# Side-chain replacements in a minibinder against an Acinetobacter PIN domain-containing protein

The target, a PIN domain-containing protein from Acinetobacter, is represented by the sequence: MIYLSLDTNALLDICFRVYPEQTFPKLWEMLDDLTLTTTIKFCACSSILEETRSKCAFFAYDESILDSFLTRFRVIIIDRDEVGSRILNIRTKLLAYPFAAGSAHATKDEPDVDLIATAQKYNTSGFVITGEIGFIGADWDTFNARARRKEQIKIPDICALIGVQSSSWLQLFQRYNFTLD

The starting design is a minibinder of 71 residues: SRKIRKGMTEKENEEFREKNLKEVREILEKDGRDEEIIEKVLKRADDIDKDFGVTESQWEEIKKVLRNLLK

Modelled complex:
């Protein structure tokens, strides 16, 4: 069994923007099967859900659809306080990457670290679900020493630095052999 | 909200933070990092301390991480 820590945009994509049930009912049926058989388990940090609800209000998305997703797939809600020491540890490691961490990675108000810490709670069984694309094979020593690039560190890059696994929705679907026929 | 470390007055808490931030600055200056990098690291370390009330042992771990990554 693997635990899938859901990013804000991952929640918006599955509920509203990319893979909504109305368009992809067979995909949602696969997720039913995977969650009912305990092959996968979804989780979300409370701070991620707060951000997601705020974005739903901003974009006028129907939050009842988000609530239905959370109930249907029995998403585990992780209180931010449960992962506080992990959040501190990750933010400490990110101090070494000041140019690559735009507003998102080591600031107190960004839930990206909370997302990663939530996956880290489940050790080798934990994955972050994110649509962000990172640098494959990033060399952290060279990257830090050559901080002349204005490239933002993405969630998968932080995961690699911390030793946490990450996946996109599409990679998850491929892992379980879903096709969009 | 800002954390005050257990057993400290507000003044002692601020002095402890400032001492540790000064030591972080010295590490970065010794390594020859430019001022833009130093200021960003110091701002982030200050934000972490205010959010968590970083202990002495945690501050030593922060400084250890910075020394190791700058080698």
């Amino acid at each position: 069994m693997i635990y899938l820590s859901l990013d804000t945009n991952a929640l918006l994509d599955i509920c509203f923007r990319v893979y909504p049930e109305q368009t992809f009912p067979k995909l949602w049926e696969m997720l039913d099967d995977l969650t009912l058989t305990t092959t996968i388990k979804f989780c979300a940090c409370s701070s991620i859900l707060e951000e997601t609800r705020s974005k739903c209000a901003f974009f006028a998305y129907d939050e009842s659809i988000l609530d239905s997703f959370l109930t249907r797939f029995r998403v585990i809600i992780i209180d931010r306080d449960e992962v506080g020491s992990r959040i501190l540890n990750i933010r400490t490691k990110l101090l070494a990457y000041p140019f690559a961490a735009g507003s998102a990675h080591a600031t107190k108000d960004e839930p990206d670290v909370d997302l990663i810490a939530t996956a880290q709670k489940y050790n080798t069984s934990g994955f972050v679900i994110t649509g962000e694309i990172g640098f494959i094979g990033a060399d952290w020593d060279t990257f830090n020493a050559r901080a002349r690039r204005k490239e933002q560190i993405k969630i998968p890059d932080i995961c690699a630095l911390i030793g946490v696994q990450s996946s996109s929705w599409l990679q998850l679907f491929q892992r379980y052999n879903f096709t969009l026929d | 909200s800002r954390k005050i470390r257990k057993g400290m007055t507000e003044k002692e808490n601020e002095e402890f933070r400032e001492k540790n931030l000064k030591e972080v600055r010295e590490i970065l200056e010794k390594d020859g990092r430019d001022e833009e990098i130093i200021e960003k690291v110091l701002k982030r370390a200050d934000d972490i301390d205010k959010d968590f009330g970083v202990t002495e042992s945690q501050w030593e771990e922060i400084k250890k991480v910075l020394r190791n990554l700058l080698k």

The site centres on a largely helical stretch of the target from Arg80 to Gly102, where nonpolar residues such as Leu88, Leu95, Pro98 and Phe99 occur alongside the basic Arg91. It also takes in the loop from Ala106 to Lys108 and the helical residues Asn144 and Arg148. All structures and outcomes described here are computed, and none has been tested by experiment.

(1) According to the model, I48W+D51E moves binding downward relative to the starting design. Both replacements lie in helix 2 of the binder, where one introduces a bulky indole and the other lengthens an acidic side chain. Neither design can be placed reliably on the target, so contacts offer no explanation. The starting design is retained.

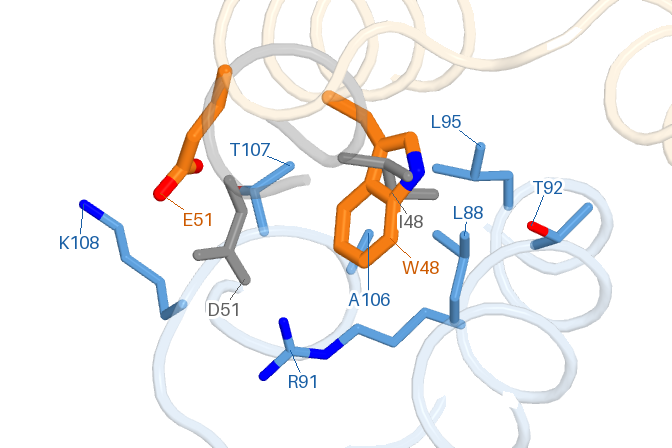
I48W+D51E, with old side chains in gray, new ones in orange and target residues, including Arg91, Leu95 and Lys108, in blue. The close-ups each come from a single predicted structure, whose polar contacts are dashed; the text goes by what most predictions agree on, which may be fewer bonds.

(2) The predicted effect of I62Y is to reduce target engagement relative to the starting design. A branched aliphatic residue in binder helix 3 becomes a larger aromatic one with a hydroxyl group. It may fit less well, but the binding geometry is uncertain both before and after. The replacement is dropped.

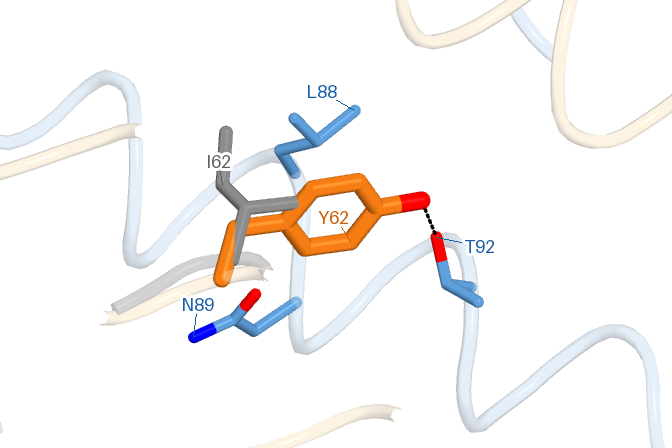
I62Y near target Leu88, Asn89 and Thr92, with the earlier binder superposed on the variant's pose.

(3) The D51L+L66P variant is expected to compromise affinity compared with the starting design. It removes a charge from binder helix 2 and places proline, which lacks the amide hydrogen for helical bonding, in helix 3. Without a dependable model of either complex, the decline cannot be traced to a contact, and neither replacement is kept.

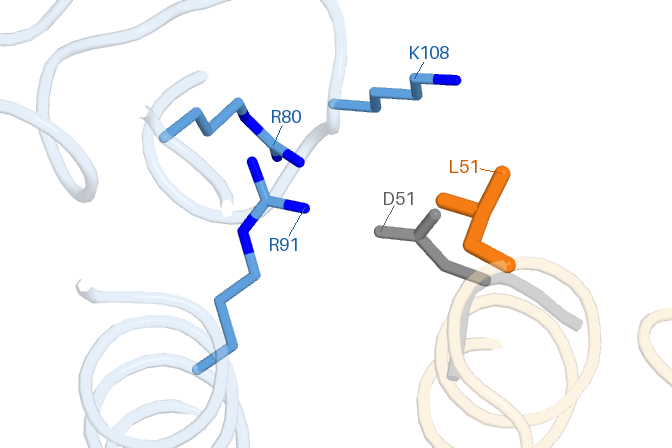
D51L beside target Arg80, Arg91 and Lys108.

(4) Introducing R44F+D47E gives a decline in computed binding. Binder helix 2 exchanges a positive charge for an aromatic ring and acquires a longer acid about one turn later. The binder still has no well-defined position on the target, which leaves the cause open. The starting design remains the best so far.

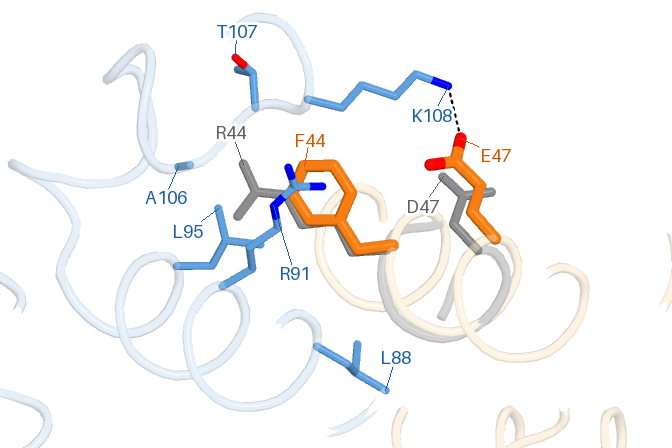
R44F+D47E among target Arg91, Leu95 and Ala106 to Lys108, with the earlier binder superposed on the variant's pose.

(5) As for K40V+L70P, the pair greatly improves predicted affinity over the starting design. The binder now takes up a defined position, in which Val40 of helix 2 grazes target Pro98 and Pro70, in the terminal loop, just reaches target Asn144. Such light contacts hardly explain so large a gain. Removing a lysine near a nonpolar surface may help, as may stiffening the chain end, but the two effects cannot be separated. This variant becomes the best design so far.

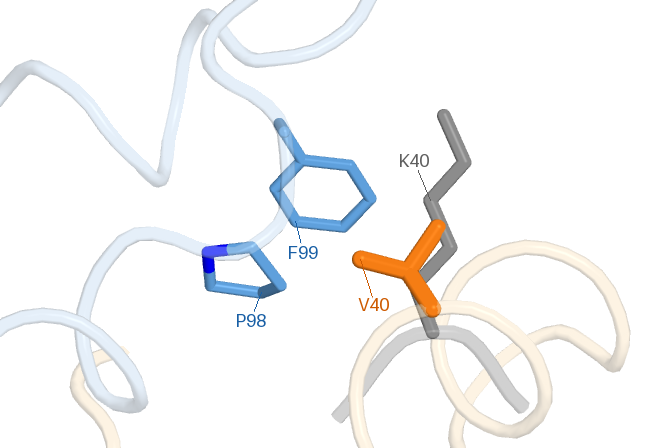
K40V beside target Pro98 and Phe99.

(6) When D34H+I48W is introduced into the best design so far, modelled binding declines sharply. Beforehand, binder Ile48 rests against target Arg91 and Leu95, while Asp34, in a binder loop, has no persistent partner. Afterwards the complex is no longer well defined. Tryptophan may be too large for the space isoleucine fills, although the loss of the loop's acid could also contribute. Both replacements are discarded.

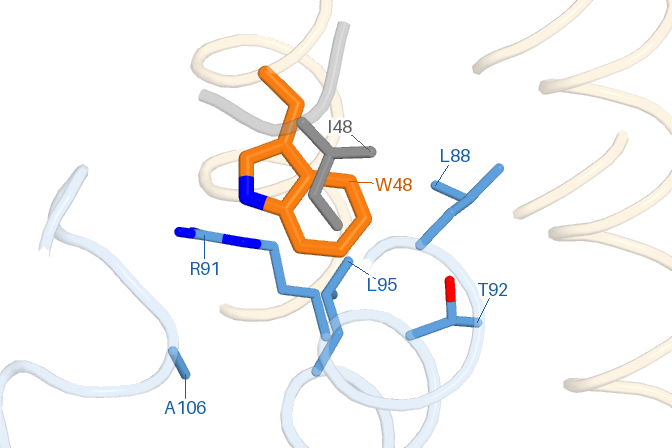
I48W among target Leu88, Arg91, Thr92, Leu95 and Ala106.

(7) The A45L replacement severely compromises predicted affinity relative to the best design so far. Ala45 in binder helix 2 only brushes target Leu95, and with leucine there the model finds no reliable placement. A light contact need not imply spare room: the larger side chain plausibly crowds the interface or the binder's own helices. Alanine stays.

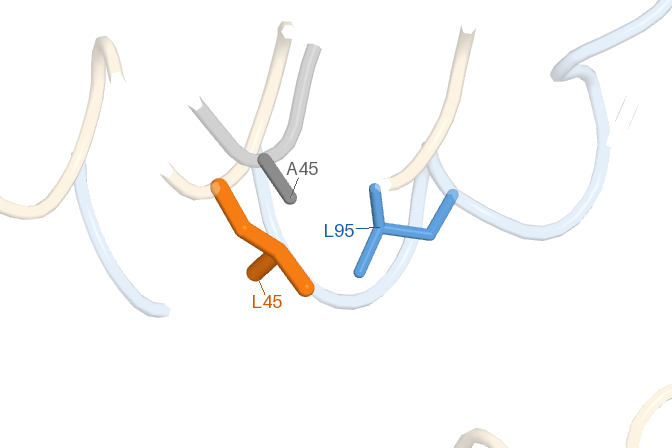
A45L beside target Leu95.

(8) In the model, I37W moves binding upward from the best design so far. Ile37 in binder helix 2 lies against target Pro98 and Phe99, and tryptophan keeps both partners. Its broad ring probably covers them more fully, since aromatic faces pair well with proline and phenylalanine. Binder Arg44 also gains a hydrogen bond to the backbone of target Leu94. I37W is carried forward with K40V+L70P.

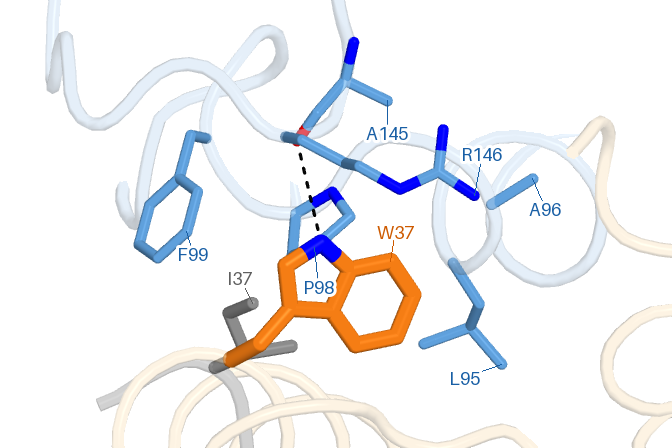
I37W with target Pro98, Phe99 and neighbours including Leu95 and Arg146.

(9) The computed effect of D34W+E36D is a large reduction in target engagement. In the best design so far, the binder's loop residue Asp34 and helix 2 residue Glu36 both form salt bridges with target Arg148, and Glu36 also contacts target Phe99. The variant removes one acid, shortens the other and has no dependable binding geometry. Lost charge pairing is a plausible cause, as is the added bulk. Neither replacement is adopted.

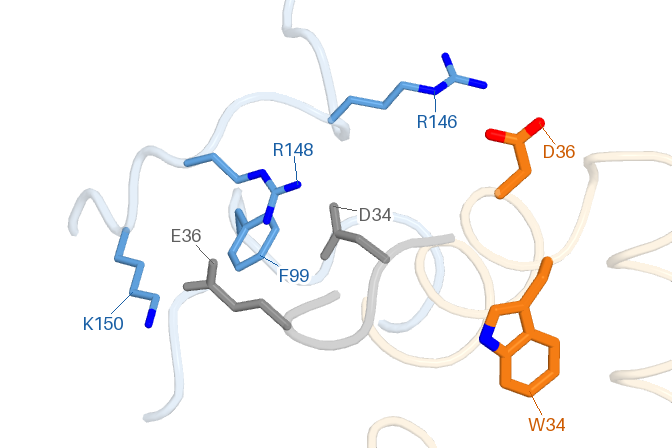
D34W+E36D near target Phe99, Arg146, Arg148 and Lys150, with the variant superposed on the earlier design's pose.

(10) Introducing I48V+L66D into the best design so far produces a steep decline in predicted binding. Binder Ile48 and Leu66 converge on target Leu95 from helices 2 and 3, with Ile48 also meeting target Arg91. The variant trims the first side chain, gives the second a charge and cannot be positioned with confidence. Disrupted nonpolar packing is the likely reason, though the share of each replacement is unknown. Both are set aside.

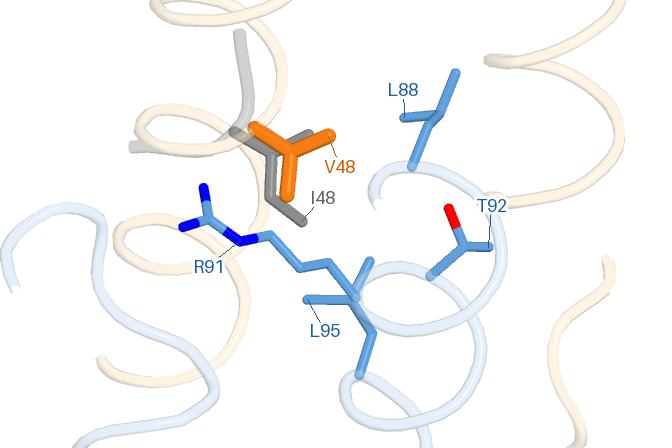
I48V among target Leu88, Arg91, Thr92 and Leu95.

(11) In the case of D34E, expected affinity stays about level with the best design so far. The longer acid in the binder loop preserves the salt bridge with target Arg148, suggesting that charge matters more here than exact reach. The hydrogen bond from binder Arg44 to the backbone of target Leu94 disappears at no evident cost. Asp34 is retained.

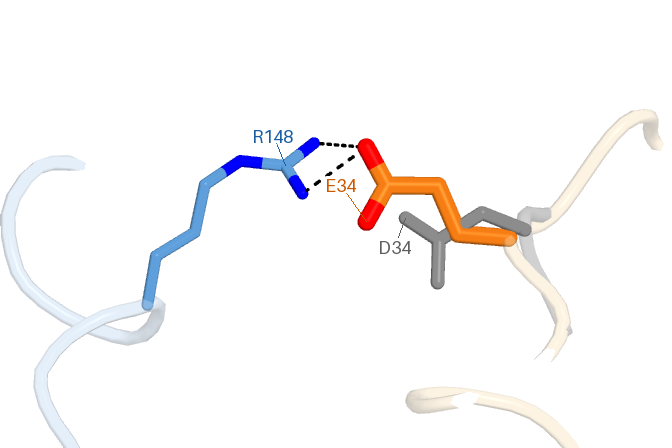
D34E beside target Arg148.

(12) When E36D alone is introduced into the best design so far, modelled binding holds steady. The shorter acid loses its contacts with target Phe99 and Arg148, while binder Arg44 trades a hydrogen bond to the target backbone at Leu94 for one at Ala100. The contacts of Glu36 thus appear dispensable, which points to D34W, alone or in combination, as the source of the loss in variant 9. E36D is not carried forward.

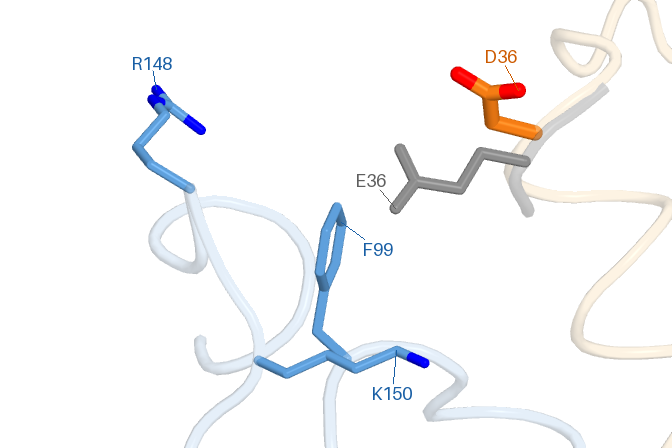
E36D near target Phe99, Arg148 and Lys150.

(13) According to the model, N13D moves binding neither up nor down from the best design so far. This position in binder helix 1 makes no lasting contact with the target as either amide or acid. Binder Arg44 gains hydrogen bonds to target His105 and the backbone of Ala100, showing that additional bonds in a model need not mean a better design. Asn13 stays.

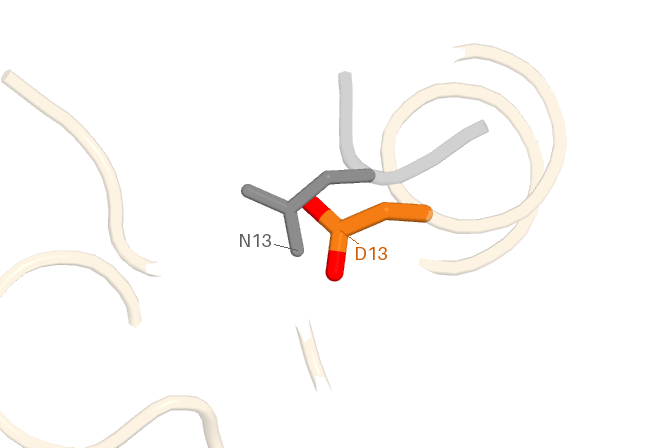
N13D, with no target residue near enough to be drawn.

(14) The predicted effect of R33E is reduced target engagement relative to the best design so far. Arg33 in the binder loop has no stable partner on the target, whereas glutamate forms salt bridges with target Arg146 and Arg149. Target Arg146 also gains a salt bridge with binder Asp31 and a hydrogen bond with the backbone of binder Pro70. However, binder Arg44 loses its bond to target Leu94, and binder Asp51 its packing against target Lys108. The new peripheral pairs may draw the binder away from a better overall fit, and the replacement is dropped.

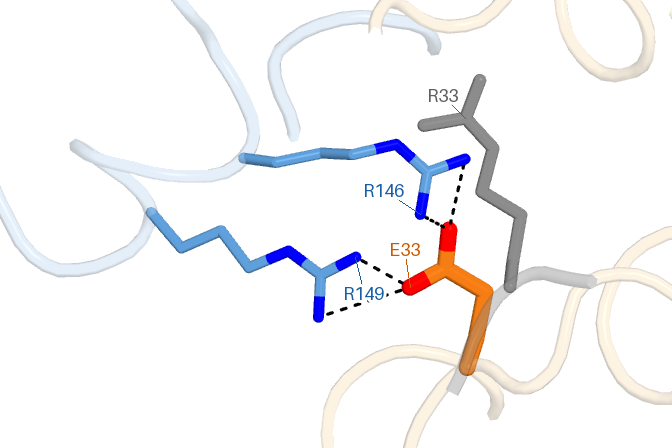
R33E beside target Arg146 and Arg149.

(15) The R44L+L69A variant boosts predicted affinity over the best design so far. Arg44 in binder helix 2 bonds to the target backbone at Leu94 and Tyr97 and lies against Leu95 and Ala106; leucine gives up those bonds and settles against target Leu95 and Pro98. In the binder's terminal loop, Ala69 keeps the contact that leucine makes with target Ala96. Binder Asp47 additionally gains a salt bridge with target Arg91, packing against Thr107 and a hydrogen bond to the Lys108 backbone. Leu44 may suit this nonpolar surface better, but neither replacement is tested alone. Both are kept.

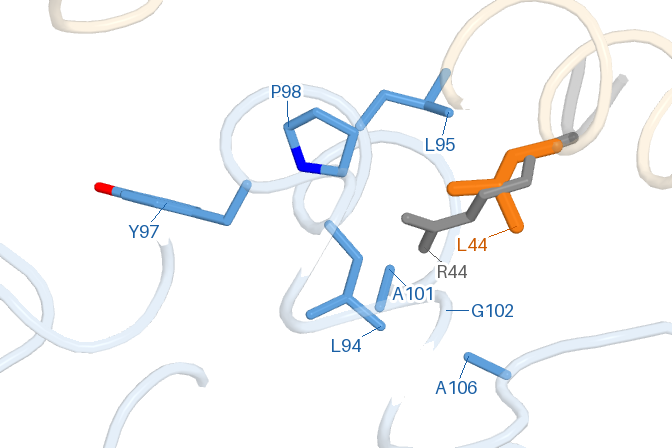
R44L among target Leu94, Leu95, Tyr97, Pro98 and Ala106.

The best design overall carries I37W+K40V+R44L+L69A+L70P. It has a confidently modelled interface and ranks far above the starting design in predicted binding.

Its sequence is: SRKIRKGMTEKENEEFREKNLKEVREILEKDGRDEEWIEVVLKLADDIDKDFGVTESQWEEIKKVLRNAPK

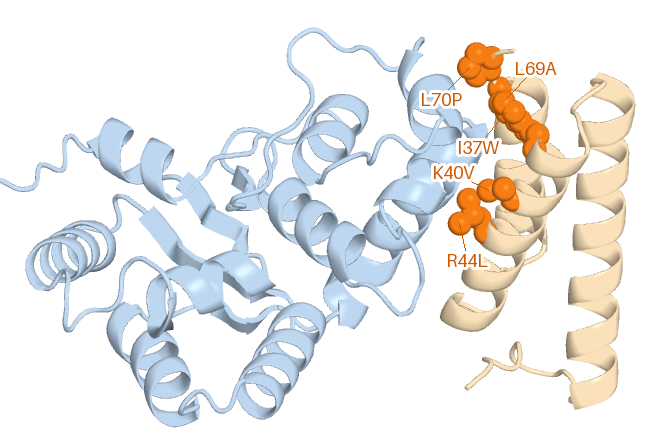
The whole final complex, with the target in pale blue, the binder in pale orange and side chains that differ from the start as orange spheres.

The predictions favor a binder that covers the target's nonpolar surface with two helices. Target Pro98 and Phe99 suit a large aromatic at binder position 37, accompanied by the aliphatic Val40, Val41 and Leu44. Target Leu95 is enclosed by medium-sized aliphatic residues at binder positions 44, 48, 62 and 66, with a small residue preferred at 45. Binder Phe52 extends this face to target Ile87 and Leu88, while binder Val65, Ala69 and Pro70 line the target around Ala96 and Tyr97.

Around this core, the favored designs pair acids with the target's arginines: binder Asp47 and Asp51 with target Arg91, Asp51 also with Arg80, and either acid at binder position 34 with target Arg148. Binder position 36 tolerates a shorter acid. The predictions disfavor leucine at binder position 45, tyrosine at 62 and glutamate at 33, despite the last one's extra salt bridges. With less certainty, because the evidence comes from paired replacements, they also argue against resizing Ile48, removing the acid at 34 and placing proline or aspartate at 66.